The target was a spore coat protein U-like protein from Sphingomonadaceae.

Target sequence: MPSMGNKCGALAMALLAFTATSASAYDGTSISVSGRVPTVCQVSIAGSSARPIQAGTNDLGVMNELCNNLAGYTVTLNHPAGLVNSWVEVGSQRIAISPNDTQTVIVDNRAPAYRTEPLRLVLSQAPESATNFSLNAEAKGTIF

Starting minibinder sequence: DEEEQIKKLYDLLRMIIIAYDYAKENGVSDIGDEEFNFNLEKSKKIEKAVELFLEIIEEIKKQ

A model of the two together, with the target as the first chain:
Amino acid sequence: MPSMGNKCGALAMALLAFTATSASAYDGTSISVSGRVPTVCQVSIAGSSARPIQAGTNDLGVMNELCNNLAGYTVTLNHPAGLVNSWVEVGSQRIAISPNDTQTVIVDNRAPAYRTEPLRLVLSQAPESATNFSLNAEAKGTIF
Amino acid sequence: DEEEQIKKLYDLLRMIIIAYDYAKENGVSDIGDEEFNFNLEKSKKIEKAVELFLEIIEEIKKQ
């Protein structure tokens, strides 16, 4: 019976399979190193409640930041316009939301990171129905 | 410059380790990749650095 590559240790082996295999070519004065390197730049929320966003302090849970881009990354909160007297708390820092914007940069990191931060949204007014709040992570510049 | 070339290898290793740690905990979804190709000036130190880099990659692959 052929093994489908789905071995009991397969999760760890599958993780290694996505990693680039580096190879060297030699020409007497230089060494060539080439391959594929994994790239990831993302954000997610863990532990958030299902309750609707309302006026006051909204505990959005723990924001997981993962970006291996060596130049760093941003995390942007997408939100409706018209949010007056409102801000985001990322850990202990406050980031004001401009009423004229639909996007607010809440993390601006100049290094790679794999970390978690508590995330809260403080609103002066209940948002209108069907309000859309989302997070996006974006790598800065090129890796190479 | 030798130090800059060694830093490139170290930076690649950091990228790989961070992504490996994530994928080990969460699976491989949402992980992409990019091709790279470095030409490094040959020296005794650079040859050793490349050998160590490849050895460490092989060790990461075994986990």
């Amino acid at each position: 019976m052929p093994s489908m590559g789905n071995k009991c240790g397969a999760l760890a082996m599958a993780l290694l399979a996505f990693t680039a295999t580096s190879a060297s070519a030699y020409d007497g004065t230089s060494i060539s190193v080439s391959g594929r390197v994994p790239t990831v730049c993302q954000v997610s929320i863990a532990g958030s409640s299902a309750r609707p966003i309302q006026a006051g302090t909204n505990d959005l849970g723990v924001m997981n930041e993962l970006c291996n881009n060596l130049a760093g990354y941003t995390v942007t909160l997408n939100h409706p316009a018209g949010l007056v007297n409102s801000w985001v708390e990322v850990g202990s820092q406050r980031i004001a939301i401009s009423p004229n914007d639909t996007q607010t940069v809440i993390v601006d990191n100049r290094a790679p990171a794999y970390r978690t931060e508590p995330l809260r949204l403080v609103l002066s007014q209940a948002p209108e129905s069907a309000t859309n709040f989302s997070l996006n992570a974006e790598a800065k510049g090129t890796i190479f | 410059d030798e130090e800059e070339q060694i830093k490139k290898l170290y930076d690649l290793l950091r990228m790989i380790i961070i992504a490996y740690d994530y994928a080990k905990e969460n699976g491989v979804s949402d992980i992409g990749d990019e091709e790279f190709n470095f030409n490094l000036e040959k020296s005794k130190k650079i040859e050793k650095a490349v050998e160590l880099f490849l050895e460490i990659i092989e060790e990461i692959k075994k986990q």

All structures and effects described here are model predictions, unverified by experiment.

D33Y/K61E was predicted to benefit binding relative to the starting design. In the binder's strand, Asp33 had formed a salt bridge with target Arg36 and a hydrogen bond to the Thr39 backbone. Tyr33 instead lay against target Arg36 and Pro38, both plausible partners for an aromatic ring. In the second helix, Lys61 had contacted target Leu16, whereas Glu61 only grazed Leu11 and Ala14. Neither replacement could be credited alone, and the pair became the template.

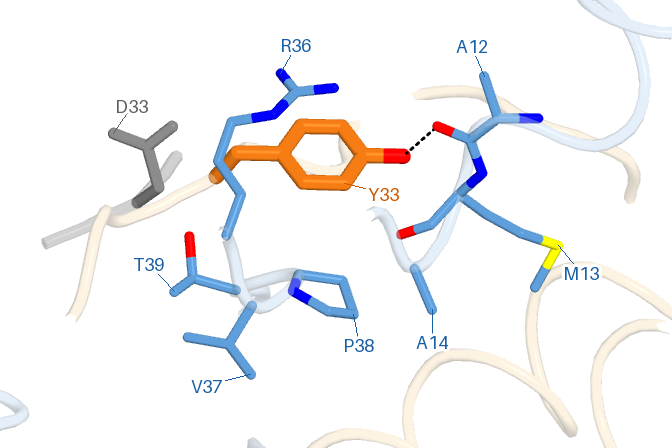
D33Y beside target Arg36, Pro38 and Thr39, with the old side chain gray, the new one orange and target residues blue. Each close-up shows one of several predicted models, with close polar atoms joined by dashes; the discussion ignores those that don't recur across predictions.

With F38Y/F53I present, the binder's modelled hold on the target loosened greatly. Strand position 38 kept its backbone pairing with target Val33 and its contact with Phe144. In the second helix, Phe53 had lightly touched target Val33, but Ile53 made no lasting contact. The binder shifted, and its Asp21 and Tyr22 left target Tyr114. The template was retained.

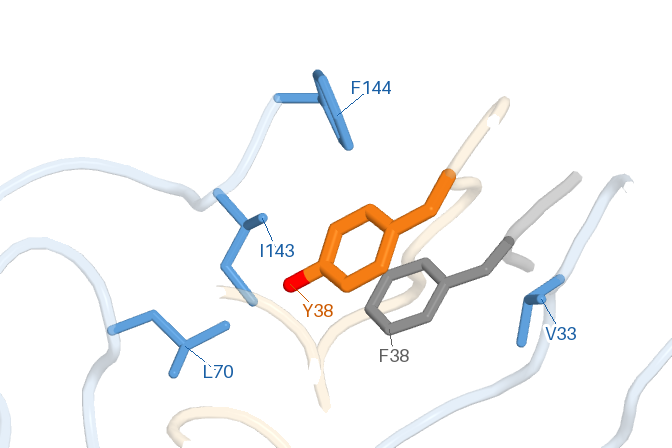
F38Y with target Val33, Leu70, Ile143 and Phe144.

Introducing D30G left predicted binding essentially intact. Both aspartate and glycine at this loop position only brushed target Thr39, Val40 and Gln42, suggesting that the side chain contributed little. The replacement was not adopted.

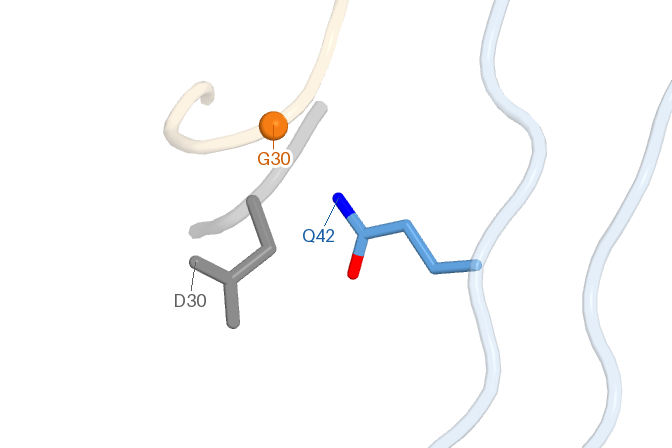
D30G near target Gln42.

For A23G/E34Q, the computed result was a large loss of binding relative to the template. Ala23, in the first helix, had contacted target Met13. Glu34, in the strand, had paired with the backbone of target Val37 and rested against Thr39 and Ile143. The design could not be placed reliably on the target, so the loss could not be traced to either replacement.

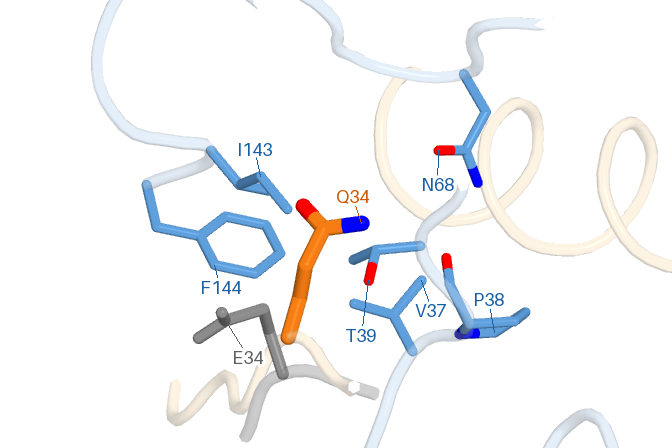
E34Q laid onto the earlier design's pose, with target Val37, Thr39, Asn68 and Ile143.

When N26S/Y33F was made, predicted binding stayed about level. Ser26, like the asparagine it replaced in the first helix, sat at the fringe of target Tyr114. Phe33 reproduced the tyrosine's contacts with target Arg36 and Pro38, suggesting that the ring mattered more than the hydroxyl. The template was unchanged.

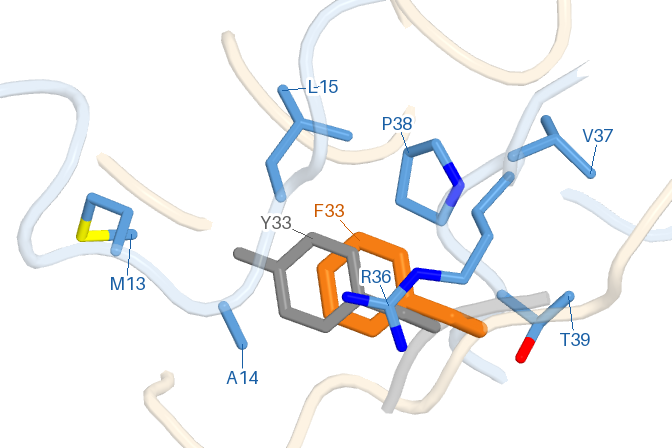
Y33F with target Arg36, Val37, Pro38 and Thr39.

According to the model, binding moved upward after F38Y alone. Tyr38 preserved the backbone pairing with target Val33 but lost the contact with Phe144, which binder Glu34 now touched. These changes did not clearly explain the gain. The result did suggest that the earlier F38Y/F53I loss arose from F53I or from the combination. This design became the template.

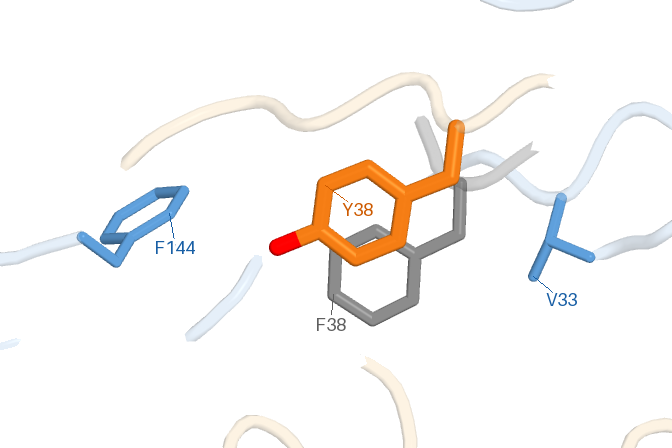
F38Y beside target Val33 and Phe144.

E34Q alone was predicted to be strongly detrimental to binding. Gln34 kept the backbone pairing with target Val37 and added hydrogen bonds to the Thr39 and Asn68 side chains and the Asn68 and Leu70 backbone. However, the binder shifted: its Asp11 left target Leu70, Arg14 left Pro112 and Met15 left Phe144. Unlike a carboxylate, an amide can donate hydrogen bonds, and these may have been gained at the expense of the first helix's fit. Glu34 was retained.

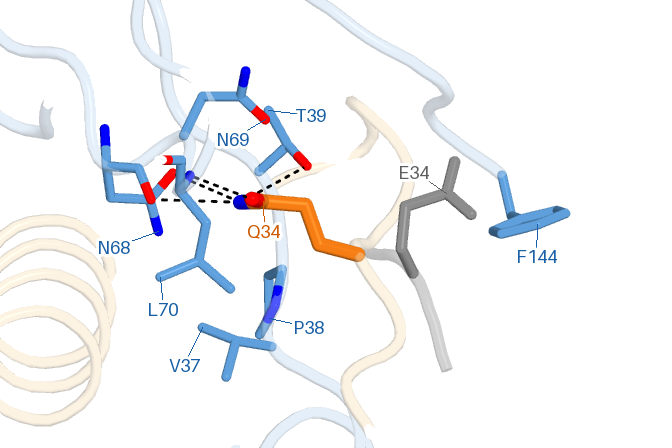
E34Q with target Thr39, Asn68, Asn69, Leu70 and Phe144.

With N26V, the expected hold on the target weakened sharply, and no reliable binding arrangement emerged. Asn26 had only skimmed target Tyr114, so lost contacts offered little explanation. Because serine had been tolerated alongside Y33F, valine's branched, nonpolar side chain may have suited this part of the first helix poorly. It was not carried forward.

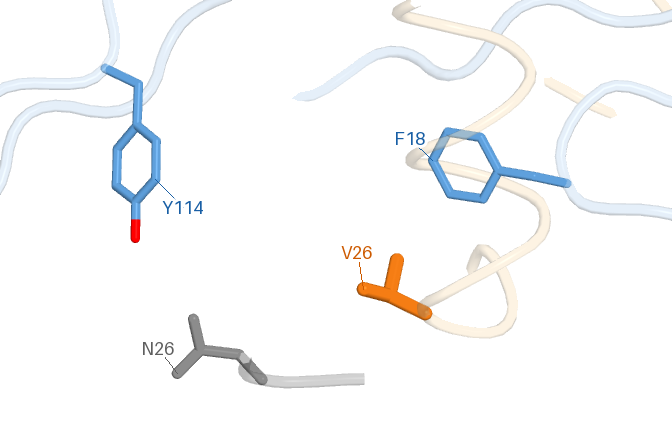
N26V laid onto the earlier design's pose, near target Phe18 and Tyr114.

Introducing Y20F/F36V lowered predicted binding. In the first helix, position 20 traded target Phe18 for Met13 and Leu16. In the strand, Phe36 had lain along the target from Val33 to Arg36, whereas the smaller Val36 kept the backbone pairing with Gly35 but contacted Val37 and Phe144. Reduced coverage of the target strand was a plausible cause, although neither replacement was tested alone. Both were dropped.

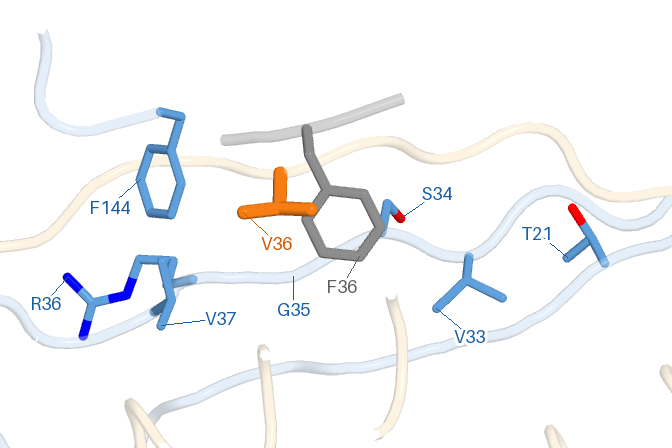
F36V with target Val33, Ser34, Gly35, Arg36, Val37 and Phe144.

For Q5E, the computed result was a gain in binding over the template. Neither residue at this position, early in the first helix, made a persistent target contact, so the interface did not explain the gain. A negative charge near a helix's amino terminus can stabilize it, which may have contributed. The design became the template.

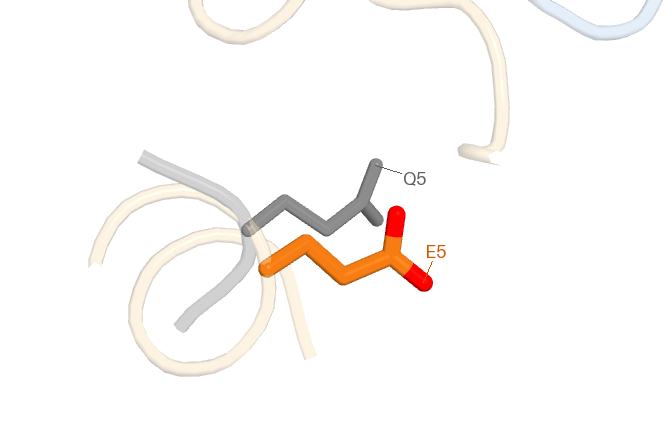
Q5E, with no target residue close enough to be drawn.

When E34M was made, predicted binding fell steeply. Met34 retained the glutamate's backbone pairing with target Val37 and its contacts with Thr39 and Phe144, and added packing against Val37 and Ile143. Yet binder Arg14, Ile18 and Tyr22 lost target Leu70, Pro112 and Tyr114, respectively. As with glutamine, removing the charge coincided with a rearrangement of the first helix's contacts. The template stood.

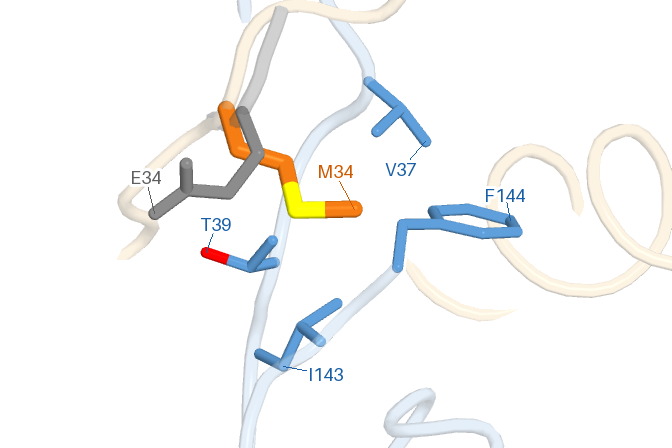
E34M with target Val37, Thr39, Ile143 and Phe144.

In the model, binding moved downward after I57T. Ile57, in the second helix, had rested against target Thr21, whereas the smaller, more polar threonine made no sustained contact. Binder Glu61 also lost target Phe18. Isoleucine probably helped hold this helix against that stretch of the target, and it was kept.

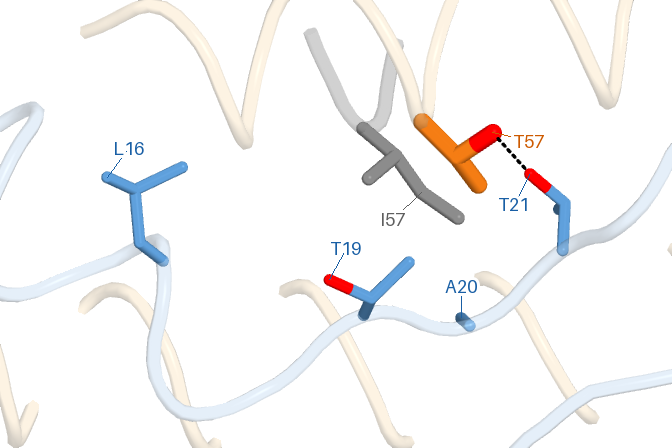
I57T near target Leu16, Thr19, Ala20 and Thr21.

M15S was predicted to be highly detrimental to binding. From the first helix, Met15 had reached target Val37, Asn68, Leu70, Ile143 and Phe144. Ser15 made additional hydrogen bonds with target Asn68 and still touched Leu70 and Phe144, but no longer reached Val37 or Ile143. Polar bonds apparently could not substitute for a long side chain filling this largely hydrophobic site. Met15 was retained.

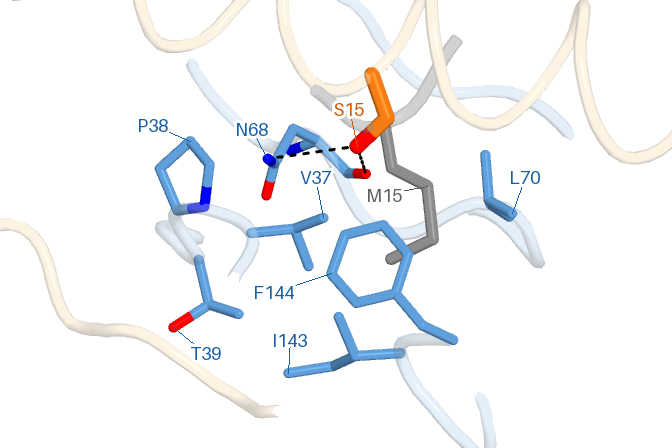
M15S with target Val37, Asn68, Leu70, Ile143 and Phe144.

With E34Q placed in the template that now carried Q5E, the modelled hold again loosened greatly. Gln34 once more bonded to target Thr39, Asn68 and the Leu70 backbone. Binder Asp11 and Arg14 lost target Leu70, and Leu12 lost Val37, consistent with the earlier disturbance of the first helix. The template was unchanged.

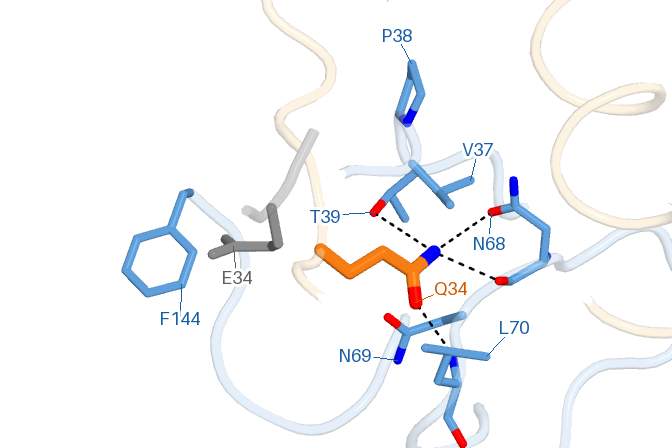
E34Q with target Val37, Thr39, Asn68, Asn69 and Leu70.

Introducing D30E reduced predicted binding. Asp30 had made glancing contact with target Val40 and Gln42, and Glu30 only with Val40, while binder Arg14 lost target Leu70. These small changes did not readily explain the result. Since glycine had been neutral, the loop may simply have accommodated a longer side chain less well. Asp30 was kept.

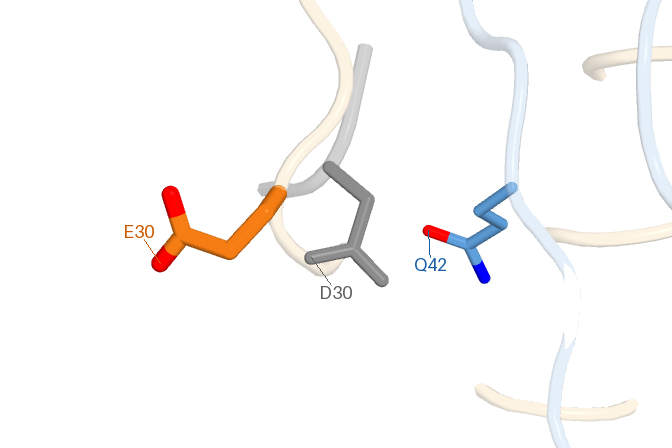
D30E near target Gln42.

For E34F, the computed result was a large loss of binding, with no dependable placement on the target. Glu34 had sat against target Thr39 and Phe144, where a rigid ring may have been hard to fit. Phenylalanine also shared the lack of negative charge with glutamine and methionine. It was not adopted.

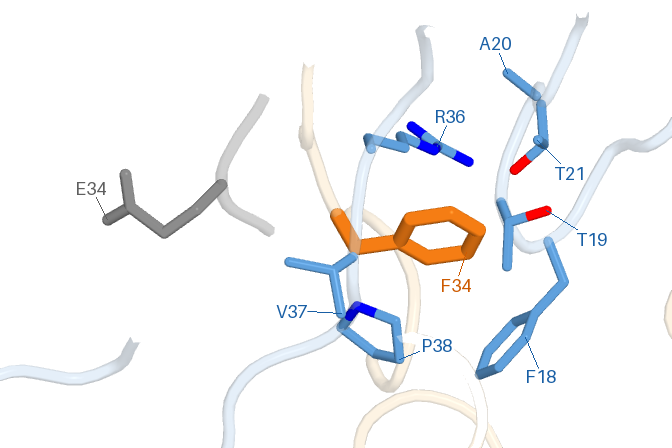
E34F laid onto the earlier design's pose, with target Phe18, Arg36, Val37 and Pro38.

When Y38W was made, expected binding dropped sharply. Trp38 kept the same backbone pairing with target Val33 as tyrosine, while binder Arg14 lost target Leu70 and Tyr22 gained a hydrogen bond to Gln42. The local contacts gave no explanation, although the larger indole may have fitted poorly where a single ring had been accepted. Tyr38 remained.

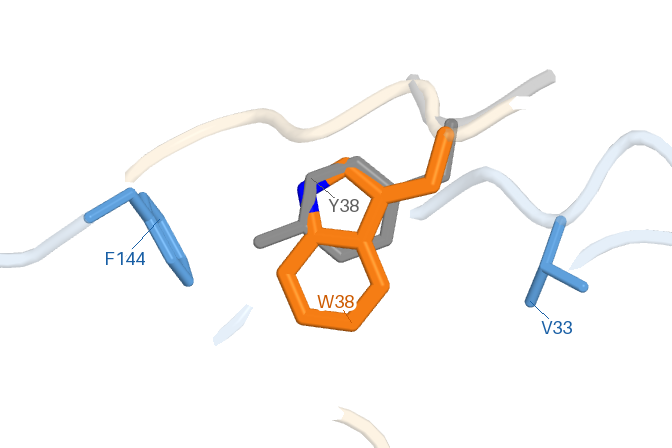
Y38W beside target Val33 and Phe144.

According to the model, binding moved far downward after A23V/E34Q. Ala23 had contacted target Phe18 from the first helix, but Val23 had no stable partner. Gln34 again bonded to target Thr39, Asn68 and the Leu70 backbone, while binder Asp11 and Arg14 left Leu70. Because E34Q alone had caused a large loss, the effect of A23V remained unresolved. The template was retained.

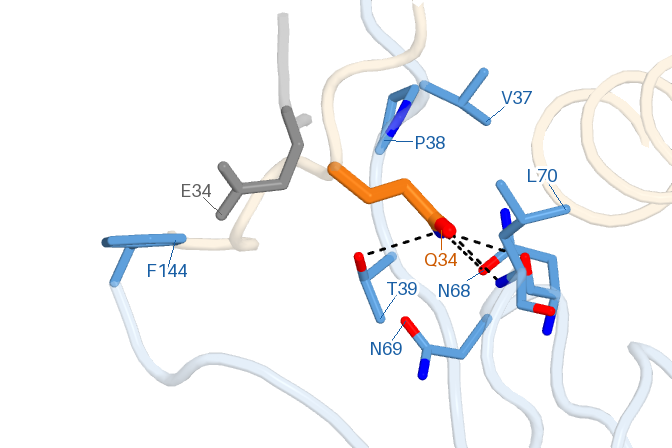
E34Q with target Thr39, Asn68, Asn69, Leu70 and Phe144.

The best design overall carried Q5E/D33Y/F38Y/K61E. It was predicted to bind far better than the starting design, with a confidently modelled interface.

Final sequence: DEEEEIKKLYDLLRMIIIAYDYAKENGVSDIGYEEFNYNLEKSKKIEKAVELFLEIIEEIEKQ

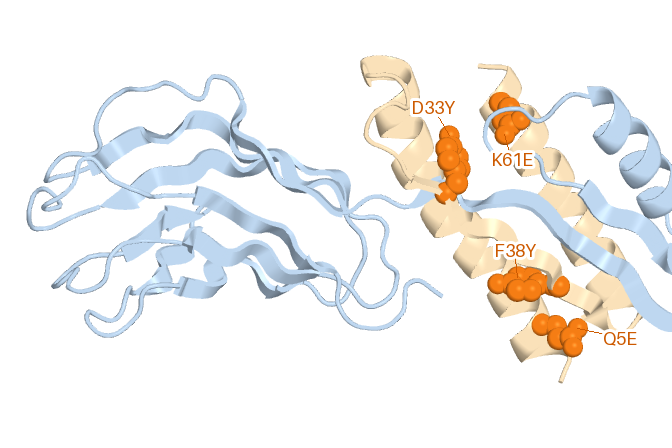
The final complex, with the target pale blue, the binder pale orange and side chains that differ from the start as orange spheres.

For this target, the predictions favored a binder strand paired with a target strand and supported by two helices. Binder residues 32, 34, 36, 38 and 40 formed backbone hydrogen bonds with target Thr39, Val37, Gly35, Val33 and Ile31, respectively. Position 34 needed glutamate among the residues tried, and tyrosine was preferred at 38. Aromatic rings appeared to suit position 33, against target Arg36 and Pro38, and position 36, along the target strand, although both were changed only in combinations.

In the first helix, the predictions favored a long hydrophobic residue, methionine, at position 15, between target Val37, Leu70, Ile143 and Phe144. Binder Arg14, Ile18 and Tyr22 extended this face across target Leu70, Pro112 and Tyr114, contacts often lost in poorer designs. In the second helix, hydrophobic bulk against target Thr21 was favored at 57 and probably at 53. Glutamate was favored at 5, away from the interface, and was carried along with Tyr33 at 61, where it finally contacted target Phe18 and Thr19.

The predictions argued against uncharged residues at 34, small polar residues at 15 or 57, valine at 26, glutamate at 30 and tryptophan at 38. Extra hydrogen bonds to target Asn68 did not compensate for lost packing by the first helix.